A binder for this site on the mar-sox-rob regulon activator, an AraC family transcriptional regulator from Enterobacterales, had to suit a surface where aromatic and aliphatic side chains lay among acids, bases and small polar groups. Covering nonpolar surface is generally favorable, but any polar group buried along with it gives up water and needs a new partner.

Target sequence: MQKEIIISLTEWIDQNLGNNLSIDEVAAKSGYSKWHLQRMFRAMTRQTLGDYIRDRRLAKAAEALCVSQRPVFDIALQYGYESQQTFSRVFRRKFDLTPTAYRHSQRCRPVPAFSNVGSLS

Starting binder sequence: QSILELMKELVRAFEANNVRTKYDRLMLKILRQQKRYLQRKAGEEPEDEDEEEGEEGDLEDDDWIDLMQDVVERYSNPEARRFARMIIRALRAQ

Backbone model:
């Protein structure tokens, strides 16, 4: 019962990460008080709801960096950051690269389908 | 001209451009944060005492270049575009 509620909630969170999703909004969706939701969430996931939302937003921002050429500033705004300096710092802490460097790294780009080793020049 | 002087000119050009949208205000805020960081590093007095608007910090050069490229692409003000391009060149030259 609680496990299925948490699973459903995390799926909903992933679909609603934009627009500064707040703990209050998540609690309202769940039907629990903020305190009960956070306690239950931590027991089931071993992290706070706030940390989960932050990690998911960073993961989505990293995906956006890879699949688009949108300015880093626009991506930061989309995921609730009003300071690019703050976004860049939090991003570096998570990924060990600046957002710009991450976008151009091997971690973003698909592994080449082949290395052309078979071209045997 | 130093990158700090270029940042001062860029911020001035932005302020003169009648900042109207929330996006423009946020852009100006981060440009001012970067300028204030440079001023402190150069030993200059802060211009305004409202610089505690966010965490004090620096953009790394690659993120800063990306921001300057956004200014060039998004804004039509010729002075803002010129100073942003000069900052890109200065950052790439160091």
């Amino acid at each position: 019962m609680q496990k299925e509620i948490i699973i459903s909630l995390t799926e909903w969170i992933d679909q609603n990460l934009g627009n500064n999703l707040s703990i209050d909004e998540v609690a309202a969706k769940s039907g629990y008080s903020k305190w009960h939701l956070q306690r239950m969430f931590r027991a089931m996931t071993r992290q706070t709801l706030g940390d989960y939302i932050r990690d998911r937003r960073l993961a989505k921002a990293a995906e956006a960096l890879c699949v688009s050429q949108r300015p880093v500033f626009d991506i930061a705004l989309q995921y609730g950051y009003e300071s690019q300096q703050t976004f860049s710092r939090v991003f570096r802490r998570k990924f060990d690269l600046t957002p710009t460097a991450y976008r151009h790294s091997q971690r973003c780009r698909p592994v080449p389908a082949f290395s052309n080793v078979g071209s045997l020049s | 001209q130093s990158i700090l002087e270029l940042m001062k000119e860029l911020v001035r050009a932005f302020e003169a451009n009648n900042v109207r949208t929330k996006y423009d205000r946020l852009m100006l805020k981060i440009l001012r944060q970067q300028k204030r960081y440079l001023q402190r590093k150069a030993g200059e007095e802060p211009e305004d005492e409202d610089e505690e608007e966010g965490e004090e910090g620096d953009l790394e050069d690659d993120d800063w270049i990306d921001l300057m490229q956004d200014v060039v692409e998004r804004y039509s003000n010729p002075e803002a575009r010129r100073f942003a391009r000069m900052i890109i060149r200065a950052l790439r030259a160091q």

All structures and binding outcomes here were computational predictions, and none was measured. Each trial changed the baseline, meaning the best design up to that point.

## Trial 1: Met27Gly

With Met27Gly, predicted affinity for the target worsened sharply. Met27, in the binder's second helix, had rested against target Phe73, and the variant could not be placed with confidence. Glycine probably removed that nonpolar cover and may also have loosened the helix. The starting design remained the baseline.

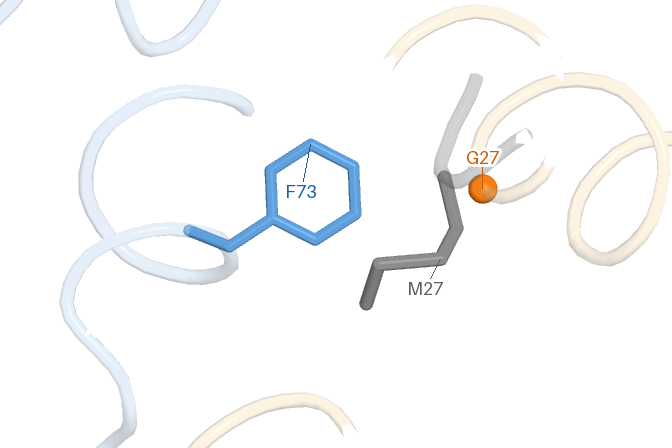
Met27Gly overlaid on the earlier pose beside target Phe73, with the old side chain gray, the new one orange and target residues blue. Here and below, any dashes link polar atoms that lie close in one sampled model; only those that persist from model to model count as bonds in the text.

## Trial 2: Arg74Val

The binder carrying Arg74Val was predicted to bind far less well than the baseline. Binder Arg74, in the fourth helix, had formed a salt bridge with target Asp74. Valine offers neither the charge nor the reach, which may explain why no reliable binding arrangement emerged. Arginine stayed.

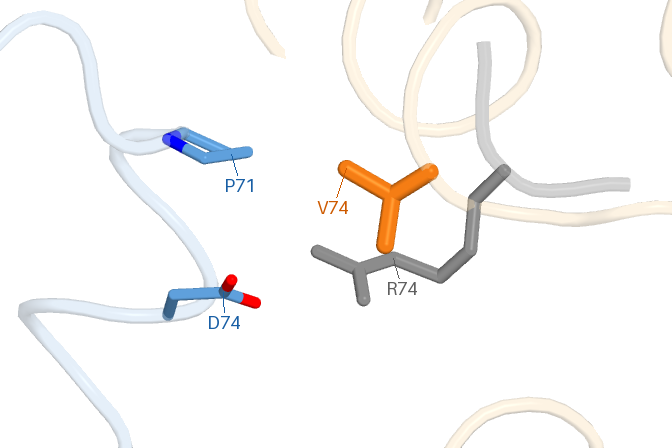
Arg74Val overlaid on the earlier pose, with target Pro71 and Asp74.

## Trial 3: Leu26Trp and Glu60Trp

The modelled interaction of the Leu26Trp and Glu60Trp variant lost much of the baseline's strength. Binder Leu26, in the second helix, had contacted target Leu77 and Glu82, while loop residue Glu60 lay against target Thr98 and paired with Arg92. The variant's placement was uncertain. Crowding by either tryptophan or the missing charge could have been responsible, and neither change was kept.

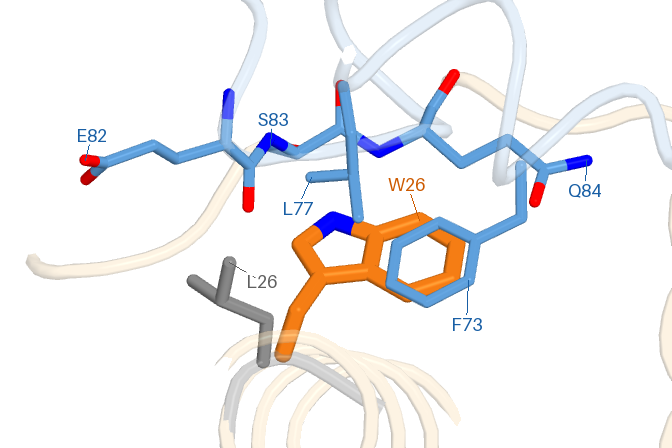
Leu26Trp overlaid on the earlier pose, with target Phe73, Leu77 and Glu82 to Gln84.

## Trial 4: Ile30Asn

With Ile30Asn, predicted affinity improved greatly. In the binder's second helix, Ile30 had touched target Phe73 and Ser83 and made a backbone hydrogen bond to Gln85; asparagine retained only the Phe73 contact. Binder Asp63 gained a backbone hydrogen bond to target Gln84. Target Asp74 lost its hydrogen bond with binder Tyr23 but was relieved of the nearby like charge of binder Asp70. A small amide may suit this polar border better, although the contacts did not explain so large a gain. This became the baseline.

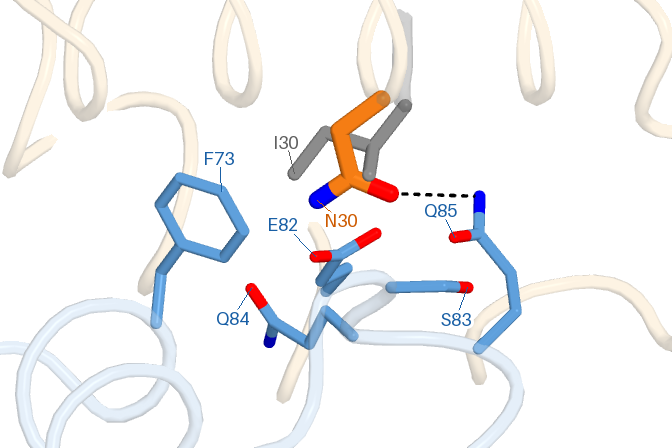
Ile30Asn with target Phe73 and Glu82 to Gln85.

## Trial 5: Asp66Val and Asp70Tyr

Carrying Asp66Val and Asp70Tyr, both in the fourth helix, the binder underperformed the baseline in predicted binding. Asp66 had hydrogen-bonded to the backbone of target Val72 and paired with Arg103, whereas valine simply leaned on target Thr100. Tyr70 kept its predecessor's contact with target Pro71 and added Phe73. Lost polar pairing may have outweighed the added packing, but the two effects were not separated. Both changes were dropped.

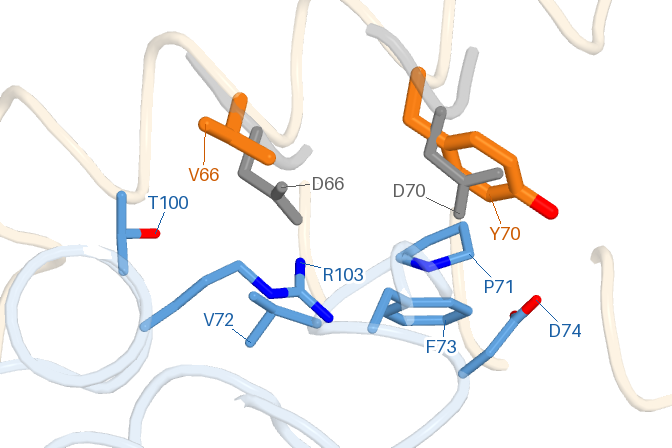
Asp66Val and Asp70Tyr with target Pro71 to Asp74, Thr100 and Arg103.

## Trial 6: Met27Asp and Leu59Met

The computed interaction of the Met27Asp and Leu59Met variant was far weaker than the baseline's. Binder Met27 had covered target Phe73, and loop residue Leu59 had lain along target Gln84 and Gln85. No dependable complex was obtained. A carboxylate against an aromatic ring was a plausible cause, though Leu59Met was never tested alone. The baseline stood.

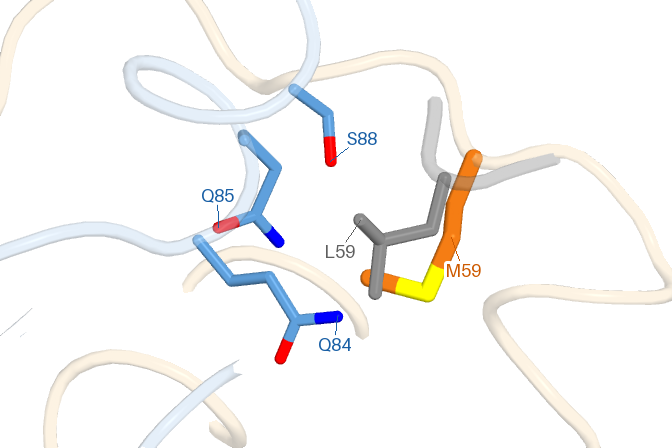
Leu59Met overlaid on the earlier pose, with target Gln84, Gln85 and Ser88.

## Trial 7: Asp66Tyr

After Asp66Tyr, expected affinity fell steeply. The binder's aspartate had engaged the target's Val72 backbone and Arg103, while the tyrosine's contacts could not be assigned reliably. A large neutral ring probably fitted poorly where a compact acid had sat, and it was not kept.

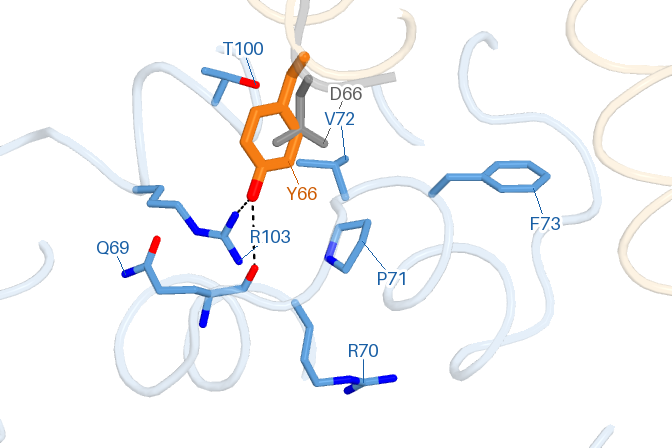
Asp66Tyr with target Gln69 to Phe73, Thr100 and Arg103.

## Trial 8: Leu26Ile

The binder with Leu26Ile roughly matched the baseline in predicted binding. Isoleucine preserved the contacts with target Leu77 and Glu82 and also reached Phe73. Binder Gln34 gained a hydrogen bond to target Gln85, while binder Asp63 lost its bond to target Gln84. Either aliphatic shape seemed adequate, and leucine stayed.

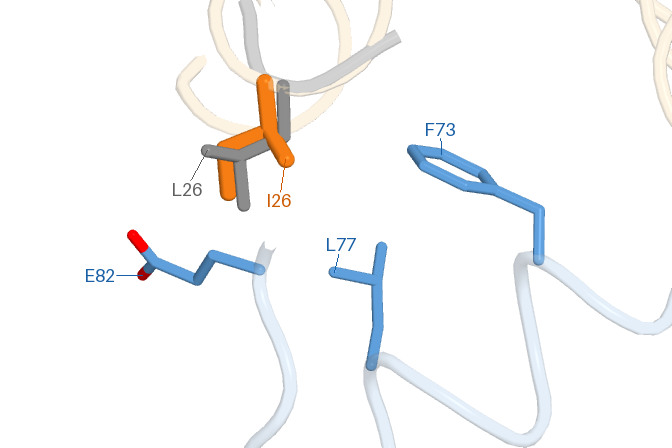
Leu26Ile with target Phe73, Leu77 and Glu82.

## Trial 9: Met86Arg

The modelled interaction of the Met86Arg variant kept about the baseline's strength. At this position in the binder's fifth helix, neither side chain made lasting contact with the target, which probably explained the tolerance for a new charge. The change was not carried forward.

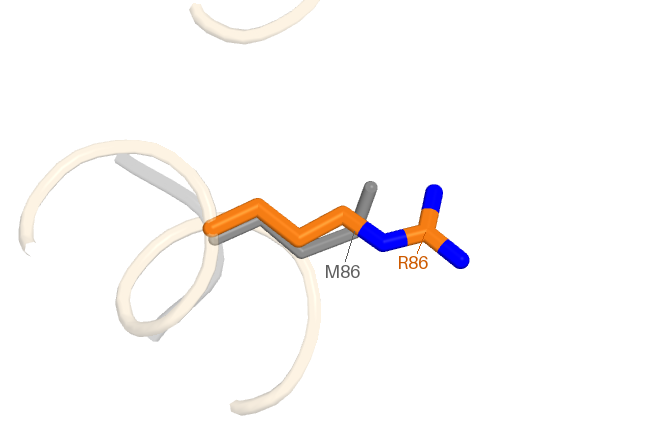
Met86Arg, with no target residue near enough to draw.

## Trial 10: Tyr23Asn and Asp62Ser

With Tyr23Asn and Asp62Ser, predicted affinity worsened greatly. In the binder's second helix, Tyr23 had spanned target Phe73, Asp74 and Leu77; asparagine only grazed Phe73 and Leu77. In the fourth helix, Ser62 still met target Thr100 but lacked the aspartate's hydrogen bond to Thr98. Binder Asp66 also lost its pairing with target Arg103, and new salt bridges elsewhere apparently did not compensate. Either shortened side chain could have mattered, and both were discarded.

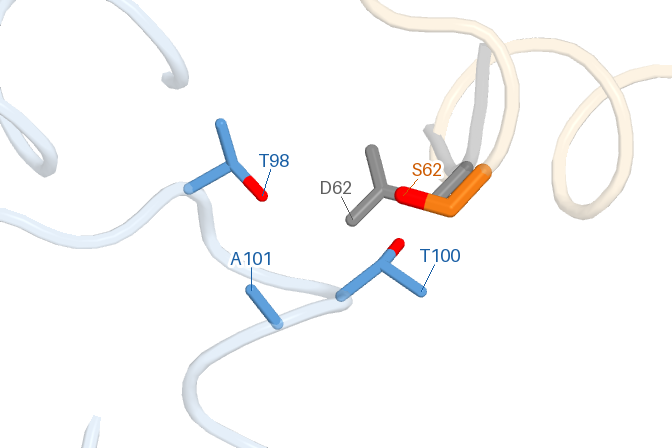
Asp62Ser with target Thr98, Thr100 and Ala101.

## Trial 11: Asp58Gly

The binder carrying Asp58Gly outperformed the baseline in computed binding. Loop residue Asp58 had no persistent target partner, and glycine only brushed target Gln85. Binder Gln34 gained a hydrogen bond to that glutamine, but it had done so without benefit in trials 8 and 9, so the contacts left the gain unexplained. Greater loop freedom or less charge in a very acidic stretch may have helped. Gly58 joined the baseline.

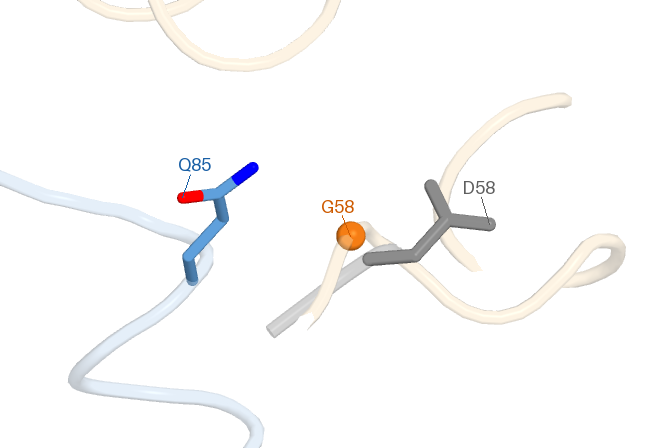
Asp58Gly with target Gln85.

## Trial 12: Glu60Asp and Asp63Glu

The predicted interaction of the Glu60Asp and Asp63Glu variant lost a great deal of strength against the baseline. In the binder's loop, the shorter Asp60 gave up the salt bridge to target Arg92 and scarcely reached Thr98. In the fourth helix, Glu63 kept the hydrogen bond to target Ser88 but lost those to the side chain and backbone of Thr100. Charge was conserved, suggesting that length mattered at one or both positions. Neither change was retained.

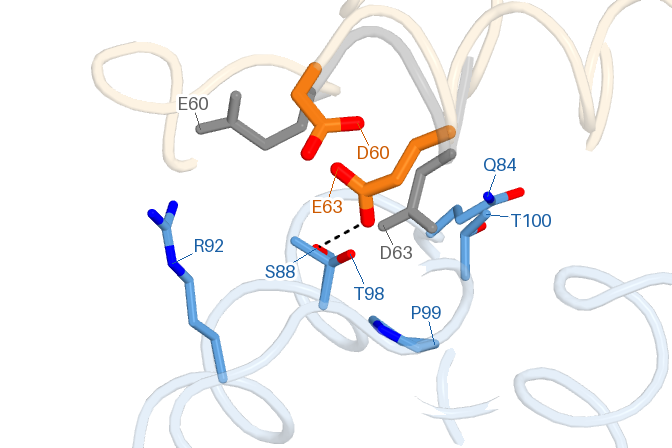
Glu60Asp and Asp63Glu with target Gln84, Ser88, Arg92 and Thr98 to Thr100.

## Trial 13: Asn30Arg

After Asn30Arg, computed affinity dropped sharply. In the baseline at this stage, binder Asn30 sat against target Phe73 and Ser83 and hydrogen-bonded to the backbone of Glu82 and Gln84. The arginine variant had no trustworthy placement, perhaps because its long, charged side chain could not reproduce that close fit. Asparagine stayed.

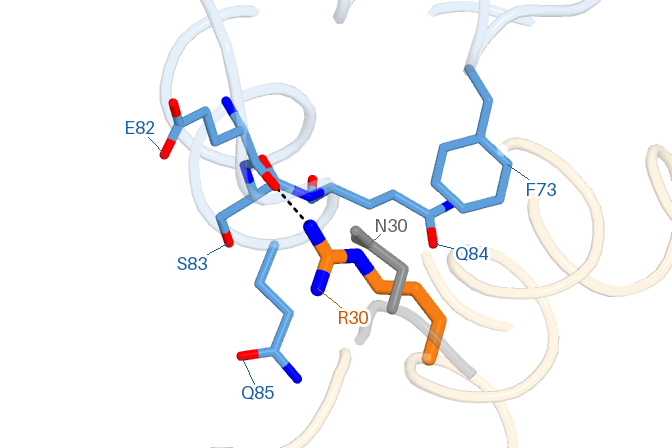
Asn30Arg with target Phe73 and Glu82 to Gln85.

## Trial 14: Asp66Ser

The binder with Asp66Ser was predicted to bind less well than the baseline. Serine made only glancing contact with target Val72 and Thr100, losing the Val72 backbone hydrogen bond and the Arg103 salt bridge. Taken with the valine and tyrosine variants, this suggested a preference for a short carboxylate. Asp66 was retained.

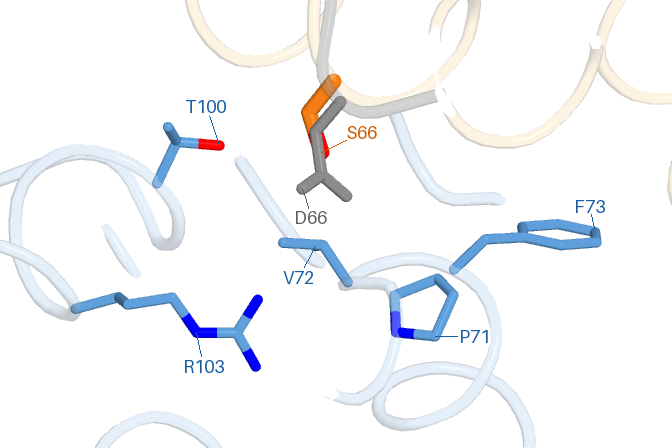
Asp66Ser with target Pro71 to Phe73, Thr100 and Arg103.

## Trial 15: Tyr23Leu

The modelled interaction of the Tyr23Leu variant was about as strong as the baseline's. Leucine held on to target Phe73 while giving up the tyrosine's contacts with Asp74 and Leu77. Nonpolar cover of Phe73 may therefore have been the main job of this binder position, consistent with the asparagine variant in trial 10. Tyrosine remained.

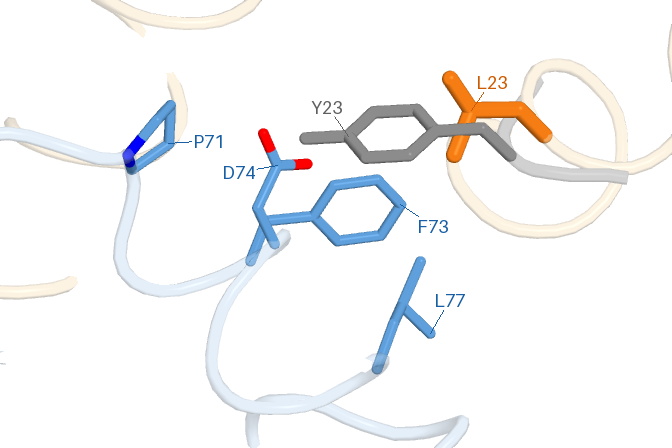
Tyr23Leu with target Pro71, Phe73, Asp74 and Leu77.

## Trial 16: Leu67Phe and Asp70Val

With Leu67Phe and Asp70Val, predicted affinity improved. In the binder's fourth helix, Phe67 kept the leucine's contact with target Phe73 and extended to Gln84, while Val70 replaced an acid against target Pro71. Elsewhere, binder Tyr23 regained its hydrogen bond to target Asp74, binder Gln33 made a backbone hydrogen bond to target Gln85, and binder Glu56 met target Arg89. Fuller packing and less negative charge near Asp74 were both plausible reasons, but neither change was tested alone. Both entered the baseline.

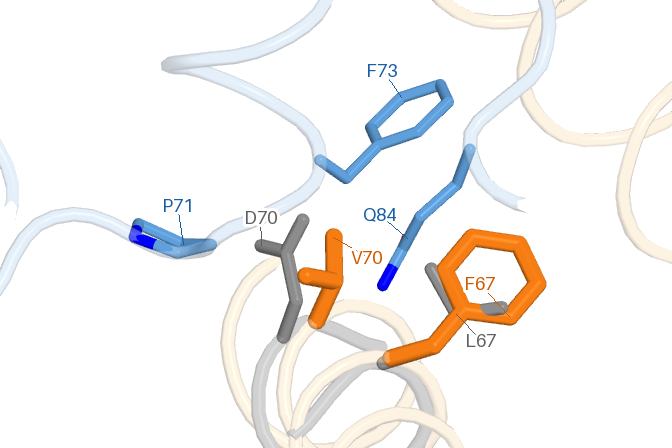
Leu67Phe and Asp70Val with target Pro71, Phe73 and Gln84.

## Trial 17: Met27Phe

Carrying Met27Phe, the binder was about level with the baseline in expected binding. Phenylalanine lay against target Phe73 as methionine had, although binder Glu56 no longer rested on target Arg89. Set beside the glycine and aspartate variants, this pointed to a need for nonpolar bulk, with no apparent bonus for a ring. Methionine stayed.

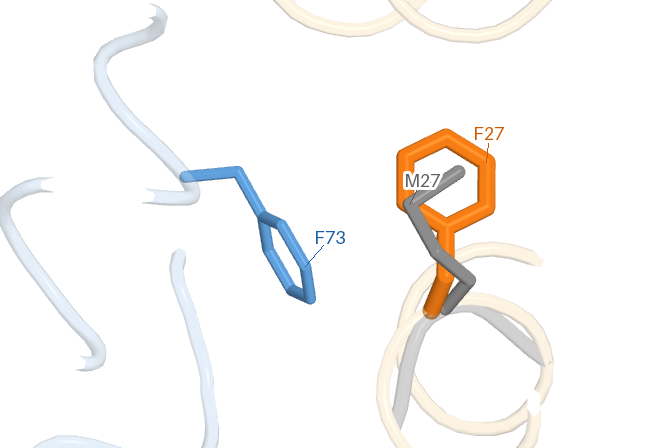
Met27Phe with target Phe73.

## Trial 18: Arg74Lys

The computed interaction of the Arg74Lys variant held roughly the baseline's strength. The binder's lysine lost the arginine's contact with target Pro71 but preserved the salt bridge to target Asp74, and binder Asp66 recovered its pairing with target Arg103. Given the earlier valine result, a long, positive side chain seemed to be what counted. The baseline was unchanged.

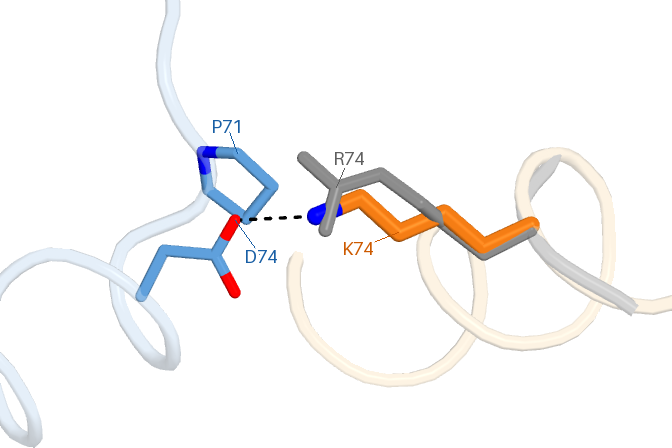
Arg74Lys with target Pro71 and Asp74.

## The resulting design

The best design overall carried Ile30Asn, Asp58Gly, Leu67Phe and Asp70Val, and was predicted to bind far better than the start, with a confidently modelled interface.

Final binder sequence: QSILELMKELVRAFEANNVRTKYDRLMLKNLRQQKRYLQRKAGEEPEDEDEEEGEEGGLEDDDWIDFMQVVVERYSNPEARRFARMIIRALRAQ

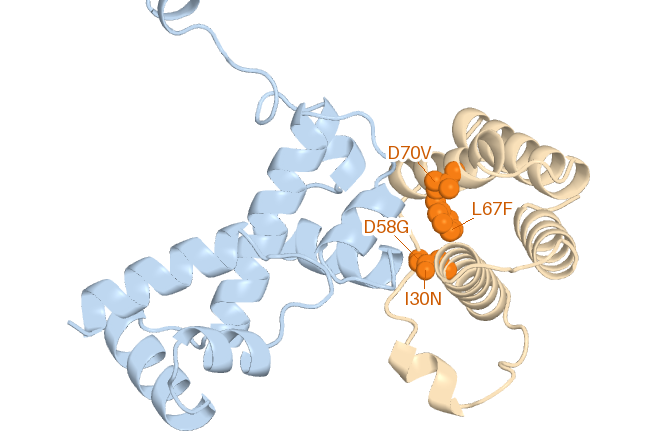
The whole final complex, with the target pale blue, the binder pale orange and side chains that differ from the start as orange spheres.

The predictions favored nonpolar cover over target Phe73 and its neighbors Pro71 and Leu77. On the binder, that meant tyrosine or leucine at position 23, leucine or isoleucine at 26, methionine or phenylalanine at 27, and Phe67 together with Val70. At the edge of this patch they favored the compact amide of Asn30, facing the target backbone at Glu82 and Gln84, and in the binder's loop they preferred glycine to aspartate at 58.

Around that center, they favored charged side chains of suitable reach: binder Glu60 for target Arg92, Asp62 for target Thr98, Asp63 for target Ser88 and Thr100, and arginine or lysine at 74 for target Asp74. Binder Asp66 kept its hydrogen bond to the target's Val72 backbone in the final design, while its Arg103 salt bridge came and went.

The predictions argued against stripping the side chain from binder position 27, placing arginine at 30, replacing the acid at 66 or removing the positive charge at 74. With less certainty, because the changes came in pairs, they also disfavored small polar or acidic residues at 23 and 27, tryptophans at 26 and 60, serine at 62, and altered acid lengths at 60 and 63.